# Interface edits in a nanobody designed against an ArsR-type protein

Target, an HTH arsR-type domain-containing protein from Lactobacillaceae: MIMKTEMIDELEQIFKLLGNRTRLKIITLLREHTYNVKELVAALEMEQSAVSHQLKLLREAQLVQTTKRGRTVYYYLADSHILILLDNALIHMDHVRRHEECHD

Starting nanobody (VHH): EVQLVESGGGVVQPGGSLRLSCAASGSIFSDNVMAWYRQAPGKQRELVALINSRGSPASADSVKGRFTISRVNAKDTVYLQMNSLRPEDTALYYCYMLNFSPGVLASYWGQGTLVTVSS

In silico complex, binder last:
């Protein structure tokens, strides 16, 4: 794989966004279904302005997209590749966890 | 890990009521979300309702005013009260948990319980 400098900067930005517990919770919920802001506020136990800010960051990085159903805006994951990335990370964490249990 | 077991599904006439239960067991952390999803034949799974660990609920627009989610944390059980049932509510209903903690972010699914609304 050949990586140009601008791709490395964009990749760094993506990982910085994913390195946030709140944004990981949002992505995990959106993996299962589309959500509107009220549903995410209830799930995250956060103020609506704080949830909207997190969604804006994810949308600007093209990690999530929106669709409108009636008067309500719903959020969904923009690309299946982010799900594959997260799945691989979770598989790795599961291997680490089992290894630590064996050494304990 | 966490195991989720649904119950309460069945056959009911339009306008009827059912109450679904989902009992959770295992390593359940205080910061979690429980939810009900449903999947009708030939359709994608959709969110029905969710409830956080403090009891704050949210329901999908399609069921708002008809379905009520609640939970009893002492029993690690979530309920879905389904009123004014319609044929389009026919689906396999799944319990879901997103389990949070400083070291855990994990999703769990139940096996599903079938709800059939037919005249």
């Amino acid at each position: 794989m050949i990586m140009k400098t601008e791709m490395i900067d964009e990749l760094e930005q993506i990982f910085k966004l994913l390195g946030n517990r709140t944004r990981l919770k949002i992505i995990t919920l959106l993996r299962e279904h589309t959500y509107n802001v009220k549903e995410l506020v209830a799930a995250l136990e956060m103020e609506q302005s704080a949830v909207s800010h997190q969604l804006k960051l994810l949308r600007e990085a093209q990690l999530v997209q929106t669709t409108k159903r009636g008067r309500t805006v719903y959020y969904y994951l923009a690309d299946s590749h982010i799900l594959i990335l997260l799945d691989n990370a979770l598989i790795h964490m599961d291997h680490v966890r089992r290894h630590e249990e064996c050494h304990d | 890990e966490v195991q989720l077991v649904e119950s309460g599904g069945g056959v009911v006439q339009p306008g009827g009521s059912l109450r679904l239960s989902c009992a959770a067991s295992g390593s359940i952390f205080s910061d979690n979300v429980m939810a009900w999803y449903r999947q009708a034949p030939g359709k994608q799974r959709e969110l029905v309702a969710l409830i956080n660990s403090r009891g704050s609920p949210a329901s999908a627009d399609s069921v708002k005013g008809r379905f009520t989610i609640s939970r009893v944390n002492a029993k690690d059980t979530v309920y879905l009260q389904m009123n004014s049932l319609r044929p389009e509510d026919t689906a396999l209903y799944y319990c879901y948990m997103l389990n949070f903690s400083p070291g855990v972010l994990a999703s769990y699914w139940g096996q599903g319980t079938l709800v059939t609304v037919s005249s």

The site comprised a helical stretch of the target from R21 to E32, loop residues H33 and Y35, and a second helical stretch from K38 to A43, followed by E45. The binder's CDR3 lay along the first stretch and CDR2 along the second, while framework Y37 and L47 covered the loop between them. In CDR1, D31 formed a salt bridge with target K25.

Every structure and binding outcome reported here was computed rather than measured. Residues are numbered sequentially along each chain, not by an antibody scheme. All edits were in the binder, and each mutant was made from and compared with the best design so far, termed the reference.

## 1. N52->S and L105->F

Introduced into the starting design, N52->S and L105->F produced a gain in predicted binding. In CDR2, N52 had hydrogen-bonded to the backbone of target A42, whereas the shorter serine bonded to target E45, whose carboxylate suits a hydroxyl donor. In CDR3, F105 kept the leucine's contact with target L24 and also reached T28, plausibly covering more of the helix. Either edit could have supplied the gain, and both were carried forward.

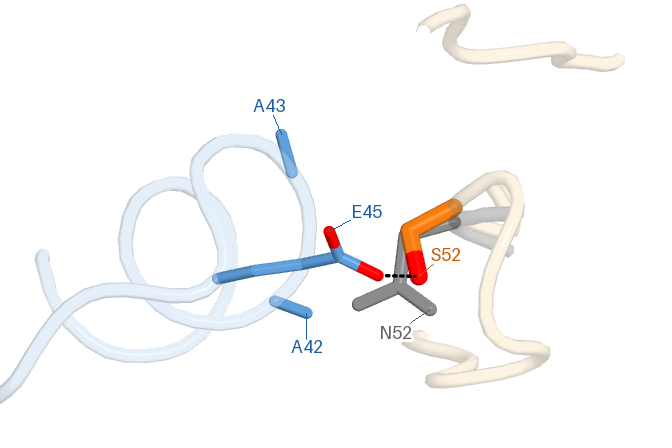
N52->S beside target A42, A43 and E45, with the old side chain in gray, the new one in orange and target residues in blue. Here and below, any dashes link polar atoms that lie close in one sampled model; the discussion ignores those that don't recur across predictions.

## 2. L50->F and G103->L

Once L50->F and G103->L were introduced, the nanobody became a weaker predicted binder. F50 in CDR2 retained contact with target Y35, A42 and A43 and added E39. However, framework Y37 lost its hydrogen bond to target Y35 and its contact with E32, and framework E46 left target H33, suggesting that the ring displaced its neighbours. In CDR3, G103 had grazed target R21, while leucine found no stable partner. The edits were not separated, and neither was kept.

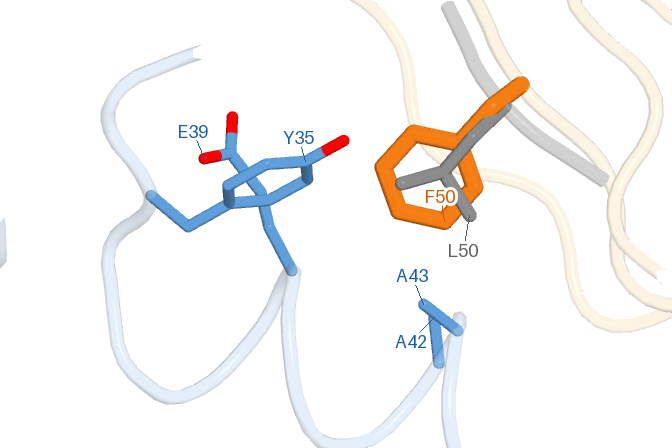
L50->F with target Y35, E39, A42 and A43.

## 3. L98->W and F100->R

The mutant carrying L98->W and F100->R was a large predicted regression from the reference. These CDR3 positions had rested on the target helix, L98 against T28 and L29 and F100 against K25. The mutant could not be placed reliably, so its contacts were unknown. Tryptophan may have been too bulky, or arginine may have been repelled by target R21 and K25. Both edits were discarded.

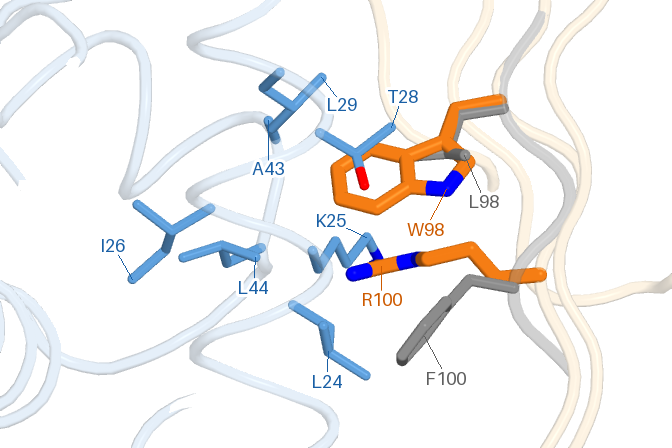
L98->W and F100->R laid onto the reference pose, with target L24, K25, T28 and L29 among the residues drawn.

## 4. L50->V

Introduced into the reference, L50->V produced a gain in modelled binding. Valine kept this CDR2 position against target Y35 and A43 and exchanged A42 for E39. A compact, branched side chain probably fitted better between the target's loop and helix. The gain came even though framework K64 approached the similarly charged target K38. This mutant became the reference.

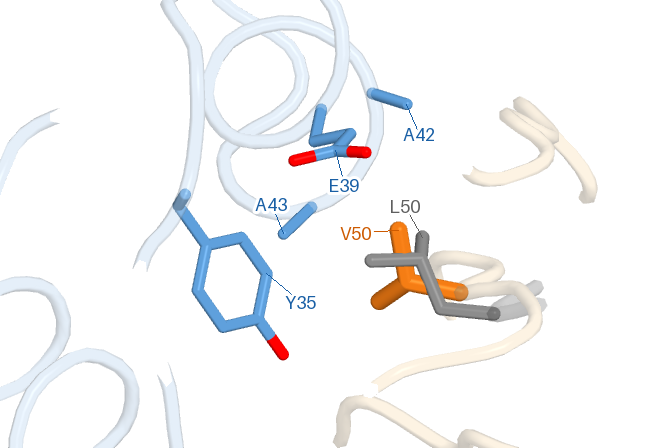
L50->V with target Y35, E39, A42 and A43.

## 5. D31->E and V50->R

With D31->E and V50->R in place, the nanobody was predicted to be a much weaker binder. D31 had paired with target K25, and V50 had sat against target Y35, E39 and A43, but no dependable binding arrangement emerged for the mutant. Because glutamate preserved the charge at position 31, a long, charged arginine in the space valine had filled seemed the likelier cause, although it was not tested alone. The reference was retained.

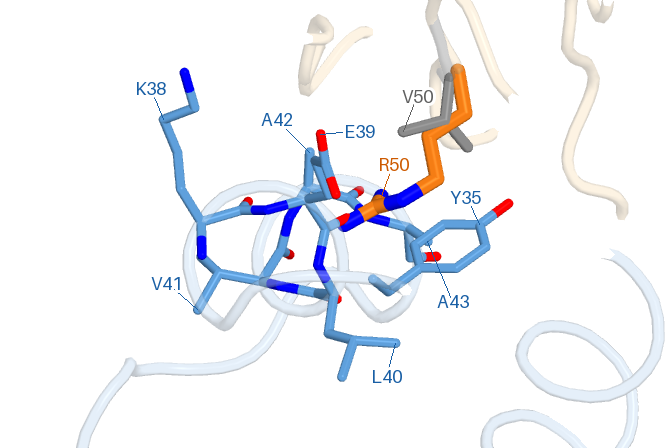
V50->R laid onto the reference pose, with target Y35 and K38 through A43.

## 6. S53->G and L98->M

The combination of S53->G and L98->M was a computed regression from the reference. Position 53 in CDR2 only brushed target E45, before and after. L98 had contacted target K25, T28 and L29, whereas methionine met only T28. The salt bridges from binder D31 to target K25 and from binder R45 to target E32 disappeared, as did the contact of V50 with target Y35.

Binder F100 gained contact with target T28 and L29, and binder D61 hydrogen-bonded to target T72, without making up the difference. Branched leucine may have seated CDR3 better than flexible methionine, though glycine could also have loosened CDR2. Neither edit was kept.

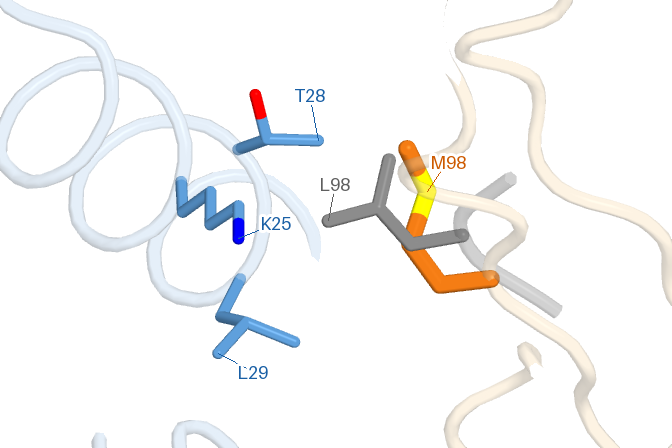
L98->M with target K25, T28 and L29.

## 7. V33->Y and S53->H

Introduced together, V33->Y and S53->H produced a large loss in predicted binding. V33 in CDR1 had lain against target A43, and S53 had been at the fringe of target E45. The mutant's position on the target was too uncertain to assign contacts. Both edits replaced small side chains with rings, so crowding was a plausible explanation. The reference was unchanged.

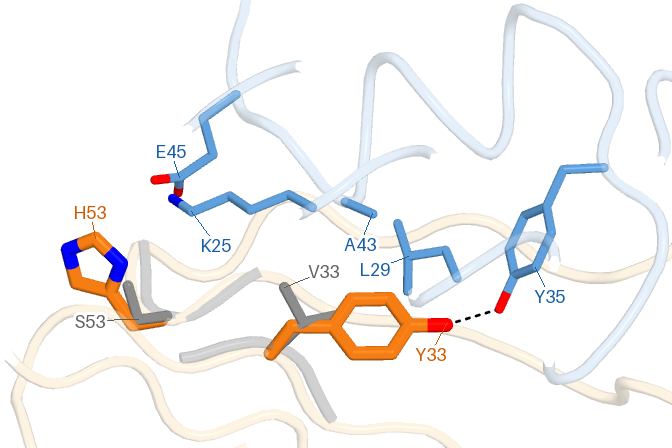
V33->Y and S53->H with target K25, L29, Y35, A43 and E45.

## 8. Y96->L and F105->M

Once Y96->L and F105->M were introduced into CDR3, the nanobody was expected to bind more weakly. L96 still contacted target E32, but M105 touched target R21 and L24 where phenylalanine had spanned L24 and T28. Target E32 lost its contact with binder Y37 and its salt bridge with binder R45, and binder V50 left target A43. New interactions of binder S107 with target E32, including a hydrogen bond, and of F100 with target T28 did not compensate. One or both aromatic rings may have helped orient the binder. Both edits were dropped.

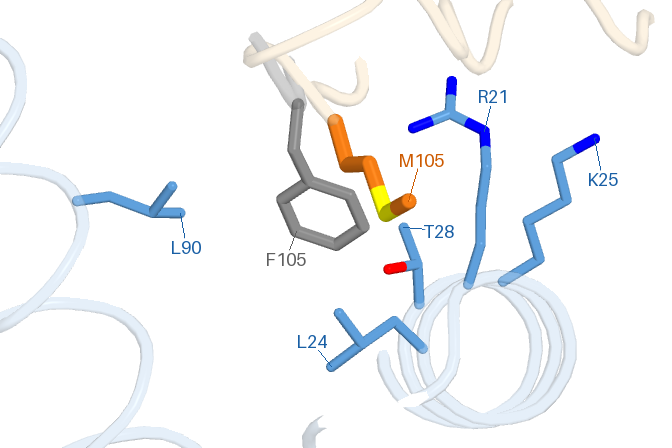
F105->M with target R21, L24, K25, T28 and L90.

## 9. R54->K

The R54->K mutant showed essentially no predicted change from the reference. Lysine preserved this CDR2 position's packing and backbone hydrogen bond with target E45 but lost the salt bridge. That ion pair apparently contributed little, as is common where water competes for the charges. R54 was retained.

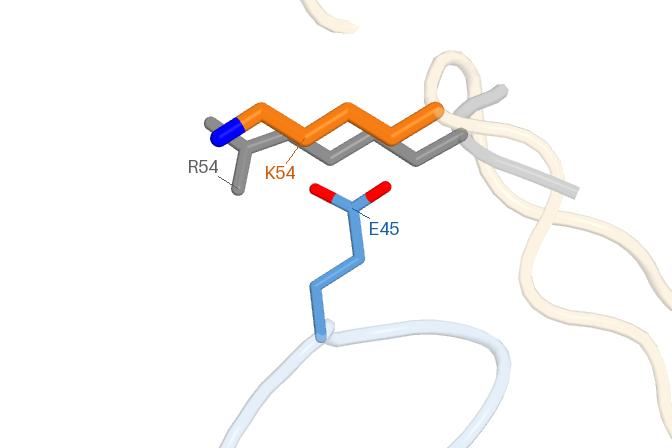
R54->K with target E45.

## 10. D31->Q

Introduced into the reference, D31->Q produced no net change in computed binding. The neutral glutamine gave up the salt bridge with target K25 and made no lasting contact. Binder V50 also lost target Y35, while binder V104 gained a backbone hydrogen bond to target R21. The bridge thus appeared either dispensable or readily offset. The edit was not carried forward.

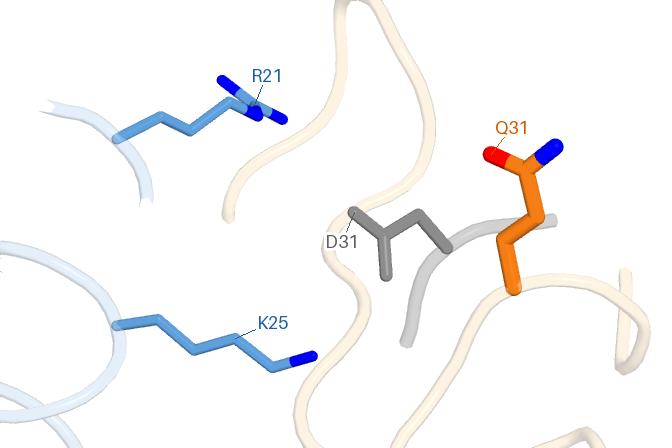
D31->Q with target R21 and K25.

## 11. F100->P

Once F100->P was introduced, the nanobody became a far weaker predicted binder. F100 had rested against target R21 and hydrogen-bonded to it through the backbone, and the mutant yielded no trustworthy complex. Proline restricts backbone rotation and lacks an amide hydrogen, so it may have prevented CDR3 from adopting the shape that fitted the helix. The edit was discarded.

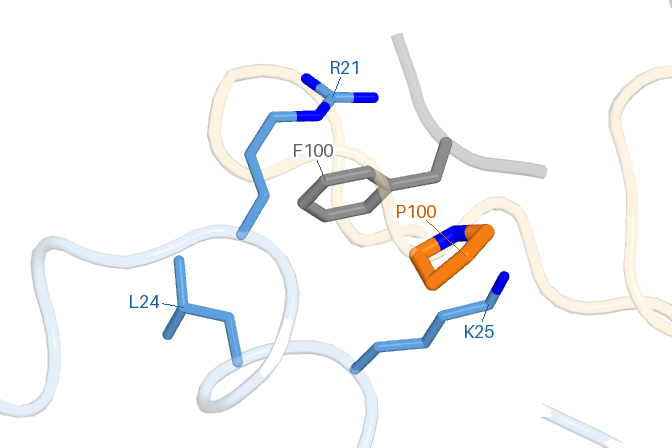
F100->P laid onto the reference pose, with target R21, L24 and K25.

## 12. S52->A and Y96->W

The mutant with S52->A and Y96->W was about level with the reference in modelled binding. Alanine lost the serine's hydrogen bond to target E45 but stayed against that residue and added target A43. Tryptophan kept the tyrosine's contact with target E32 and extended to L29. Added nonpolar contact may have balanced the lost bond, or both edits may have mattered little. Neither was adopted.

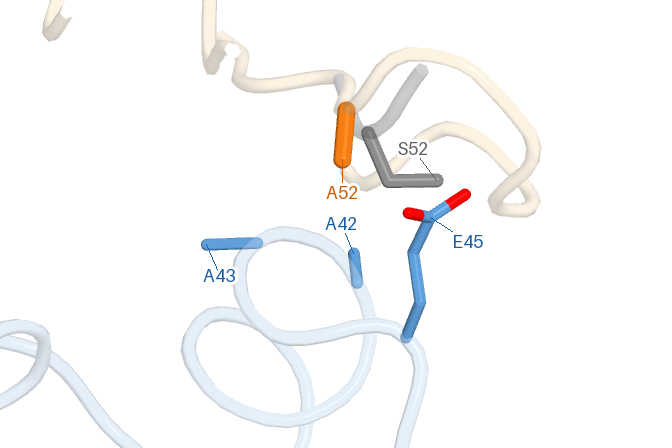
S52->A with target A42, A43 and E45.

## 13. P57->S and S107->T

Introduced into the reference, P57->S and S107->T produced a gain in predicted binding. Position 57 in CDR2 remained in marginal contact with target A42, and T107 in CDR3 just reached target T28, where serine had lacked a consistent partner. These contacts hardly explained the result. However, binder S56 gained a hydrogen bond to the backbone of target A42, suggesting that removing the adjacent proline let CDR2 settle against the helix. Neither edit was tested alone, and both entered the new reference.

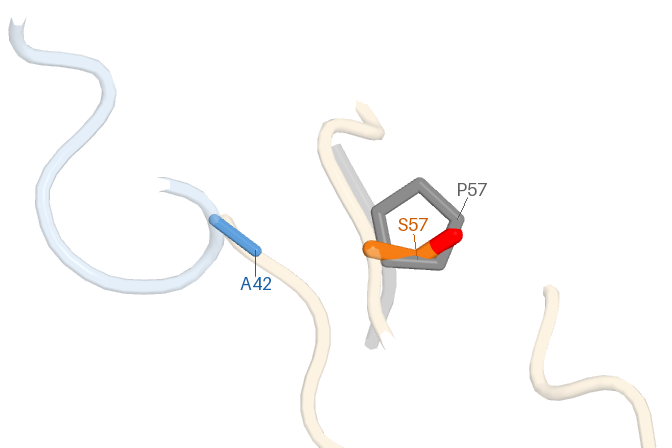
P57->S with target A42.

## 14. F100->D

With F100->D introduced, the nanobody was predicted to bind neither more tightly nor more weakly. Phenylalanine had lain across target R21, L24 and K25, with a backbone hydrogen bond to R21. Aspartate lost that bond and the L24 contact but formed salt bridges with both basic residues. Binder V104 gained a backbone hydrogen bond to target R21 and binder F105 reached target K25, while D31 lost its bridge to that lysine. Charge pairing seemed to replace nonpolar contact at little net benefit, and F100 was retained.

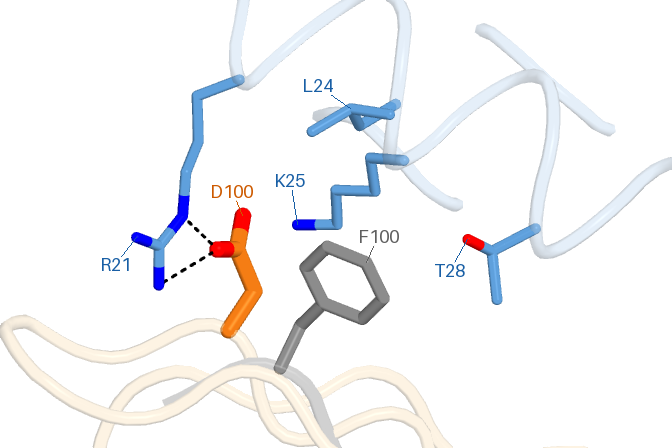
F100->D with target R21, L24, K25 and T28.

## 15. S30->G and F100->D

Combining S30->G with F100->D gave no appreciable computed change from the reference. Position 30 in CDR1 made no persistent target contact as either residue. D100 again paired with target R21 and K25, and binder V104 and F105 made the same new contacts. This time the D31 bridge was not lost, which argued against its loss having masked a benefit in the preceding mutant. Neither edit was kept.

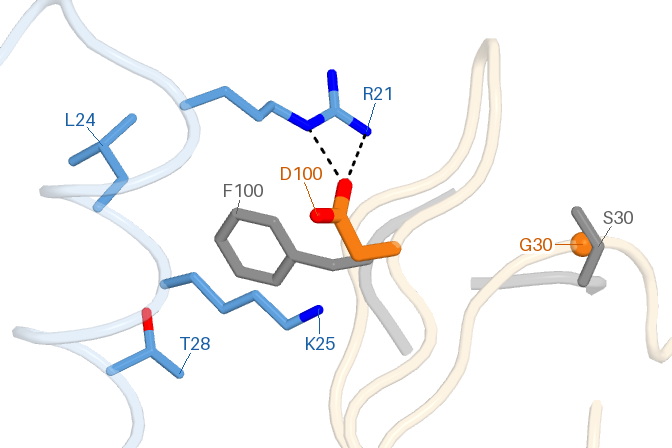
F100->D and S30->G with target R21, L24, K25 and T28.

## 16. R54->K

Introduced into the updated reference, R54->K produced no net change in expected binding. As before, lysine kept the packing and backbone hydrogen bond with target E45 without the salt bridge. In CDR3, F105 gained contact with target K25 and F100 no longer lay against target R21. The result again suggested a minor role for this ion pair, and R54 stayed.

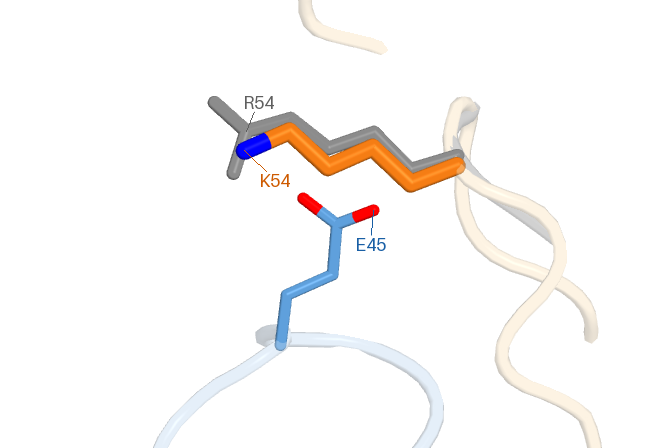
R54->K beside target E45.

## 17. F100->G

Once F100->G was introduced, the nanobody was neither a tighter nor a weaker predicted binder. Glycine lost the packing against target R21, L24 and K25 but kept the backbone hydrogen bond to R21, and binder F105 gained contact with target K25. Since glycine and aspartate were tolerated and proline was not, position 100 probably depended more on backbone conformation than on its side chain. The edit was not adopted.

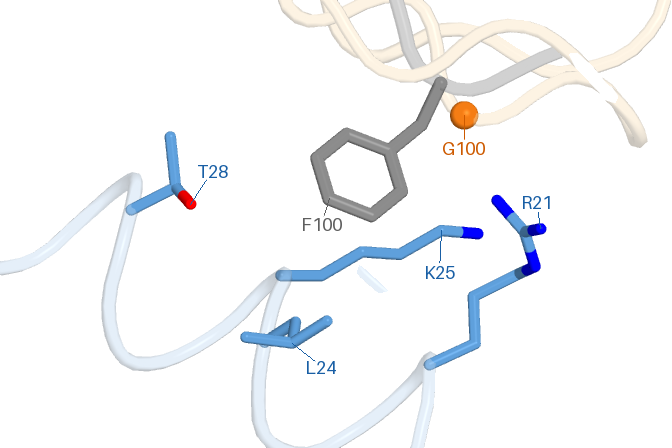
F100->G with target R21, L24, K25 and T28.

## Final design and target preferences

The best design carried L50->V, N52->S, P57->S, L105->F and S107->T. Its predicted binding was far better than that of the starting nanobody, and its interface was modelled with confidence.

Final sequence: EVQLVESGGGVVQPGGSLRLSCAASGSIFSDNVMAWYRQAPGKQRELVAVISSRGSSASADSVKGRFTISRVNAKDTVYLQMNSLRPEDTALYYCYMLNFSPGVFATYWGQGTLVTVSS

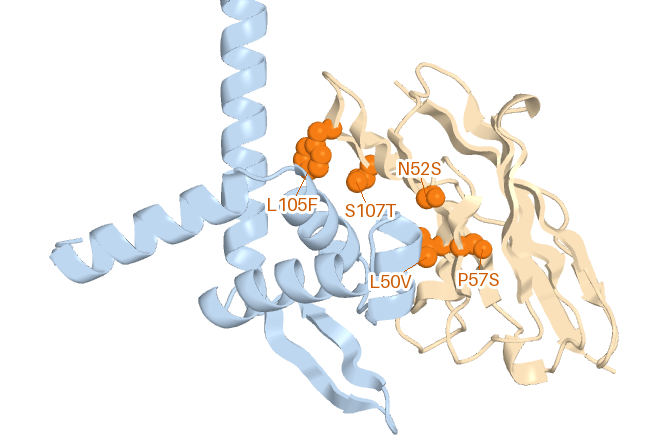
The whole final complex, with the target in pale blue, the binder in pale orange and side chains differing from the start as orange spheres.

Along the target's first helical stretch, the predictions favored hydrophobic and aromatic CDR3 side chains: leucine at 98 against target T28 and L29, an aromatic ring at 96 against target E32, and phenylalanine at 105, which finally lay against target T28 and L90. The evidence for each came from paired edits. Framework Y37 and L47 covered target H33 and Y35 but were never varied.

In CDR2, the clearest preference was for compact valine at 50, against target Y35, E39 and A43. The favored designs also had a small residue at 52 beside target E45, and serine at 57 together with threonine at 107 in CDR3. The salt bridges of binder D31 and R54 and the ring of F100 were each dispensable.

The predictions argued most directly against proline at binder position 100. With less certainty, because the edits came in pairs, they also disfavored bulky or charged residues at 50, tryptophan or methionine at 98, and rings at 33 and 53.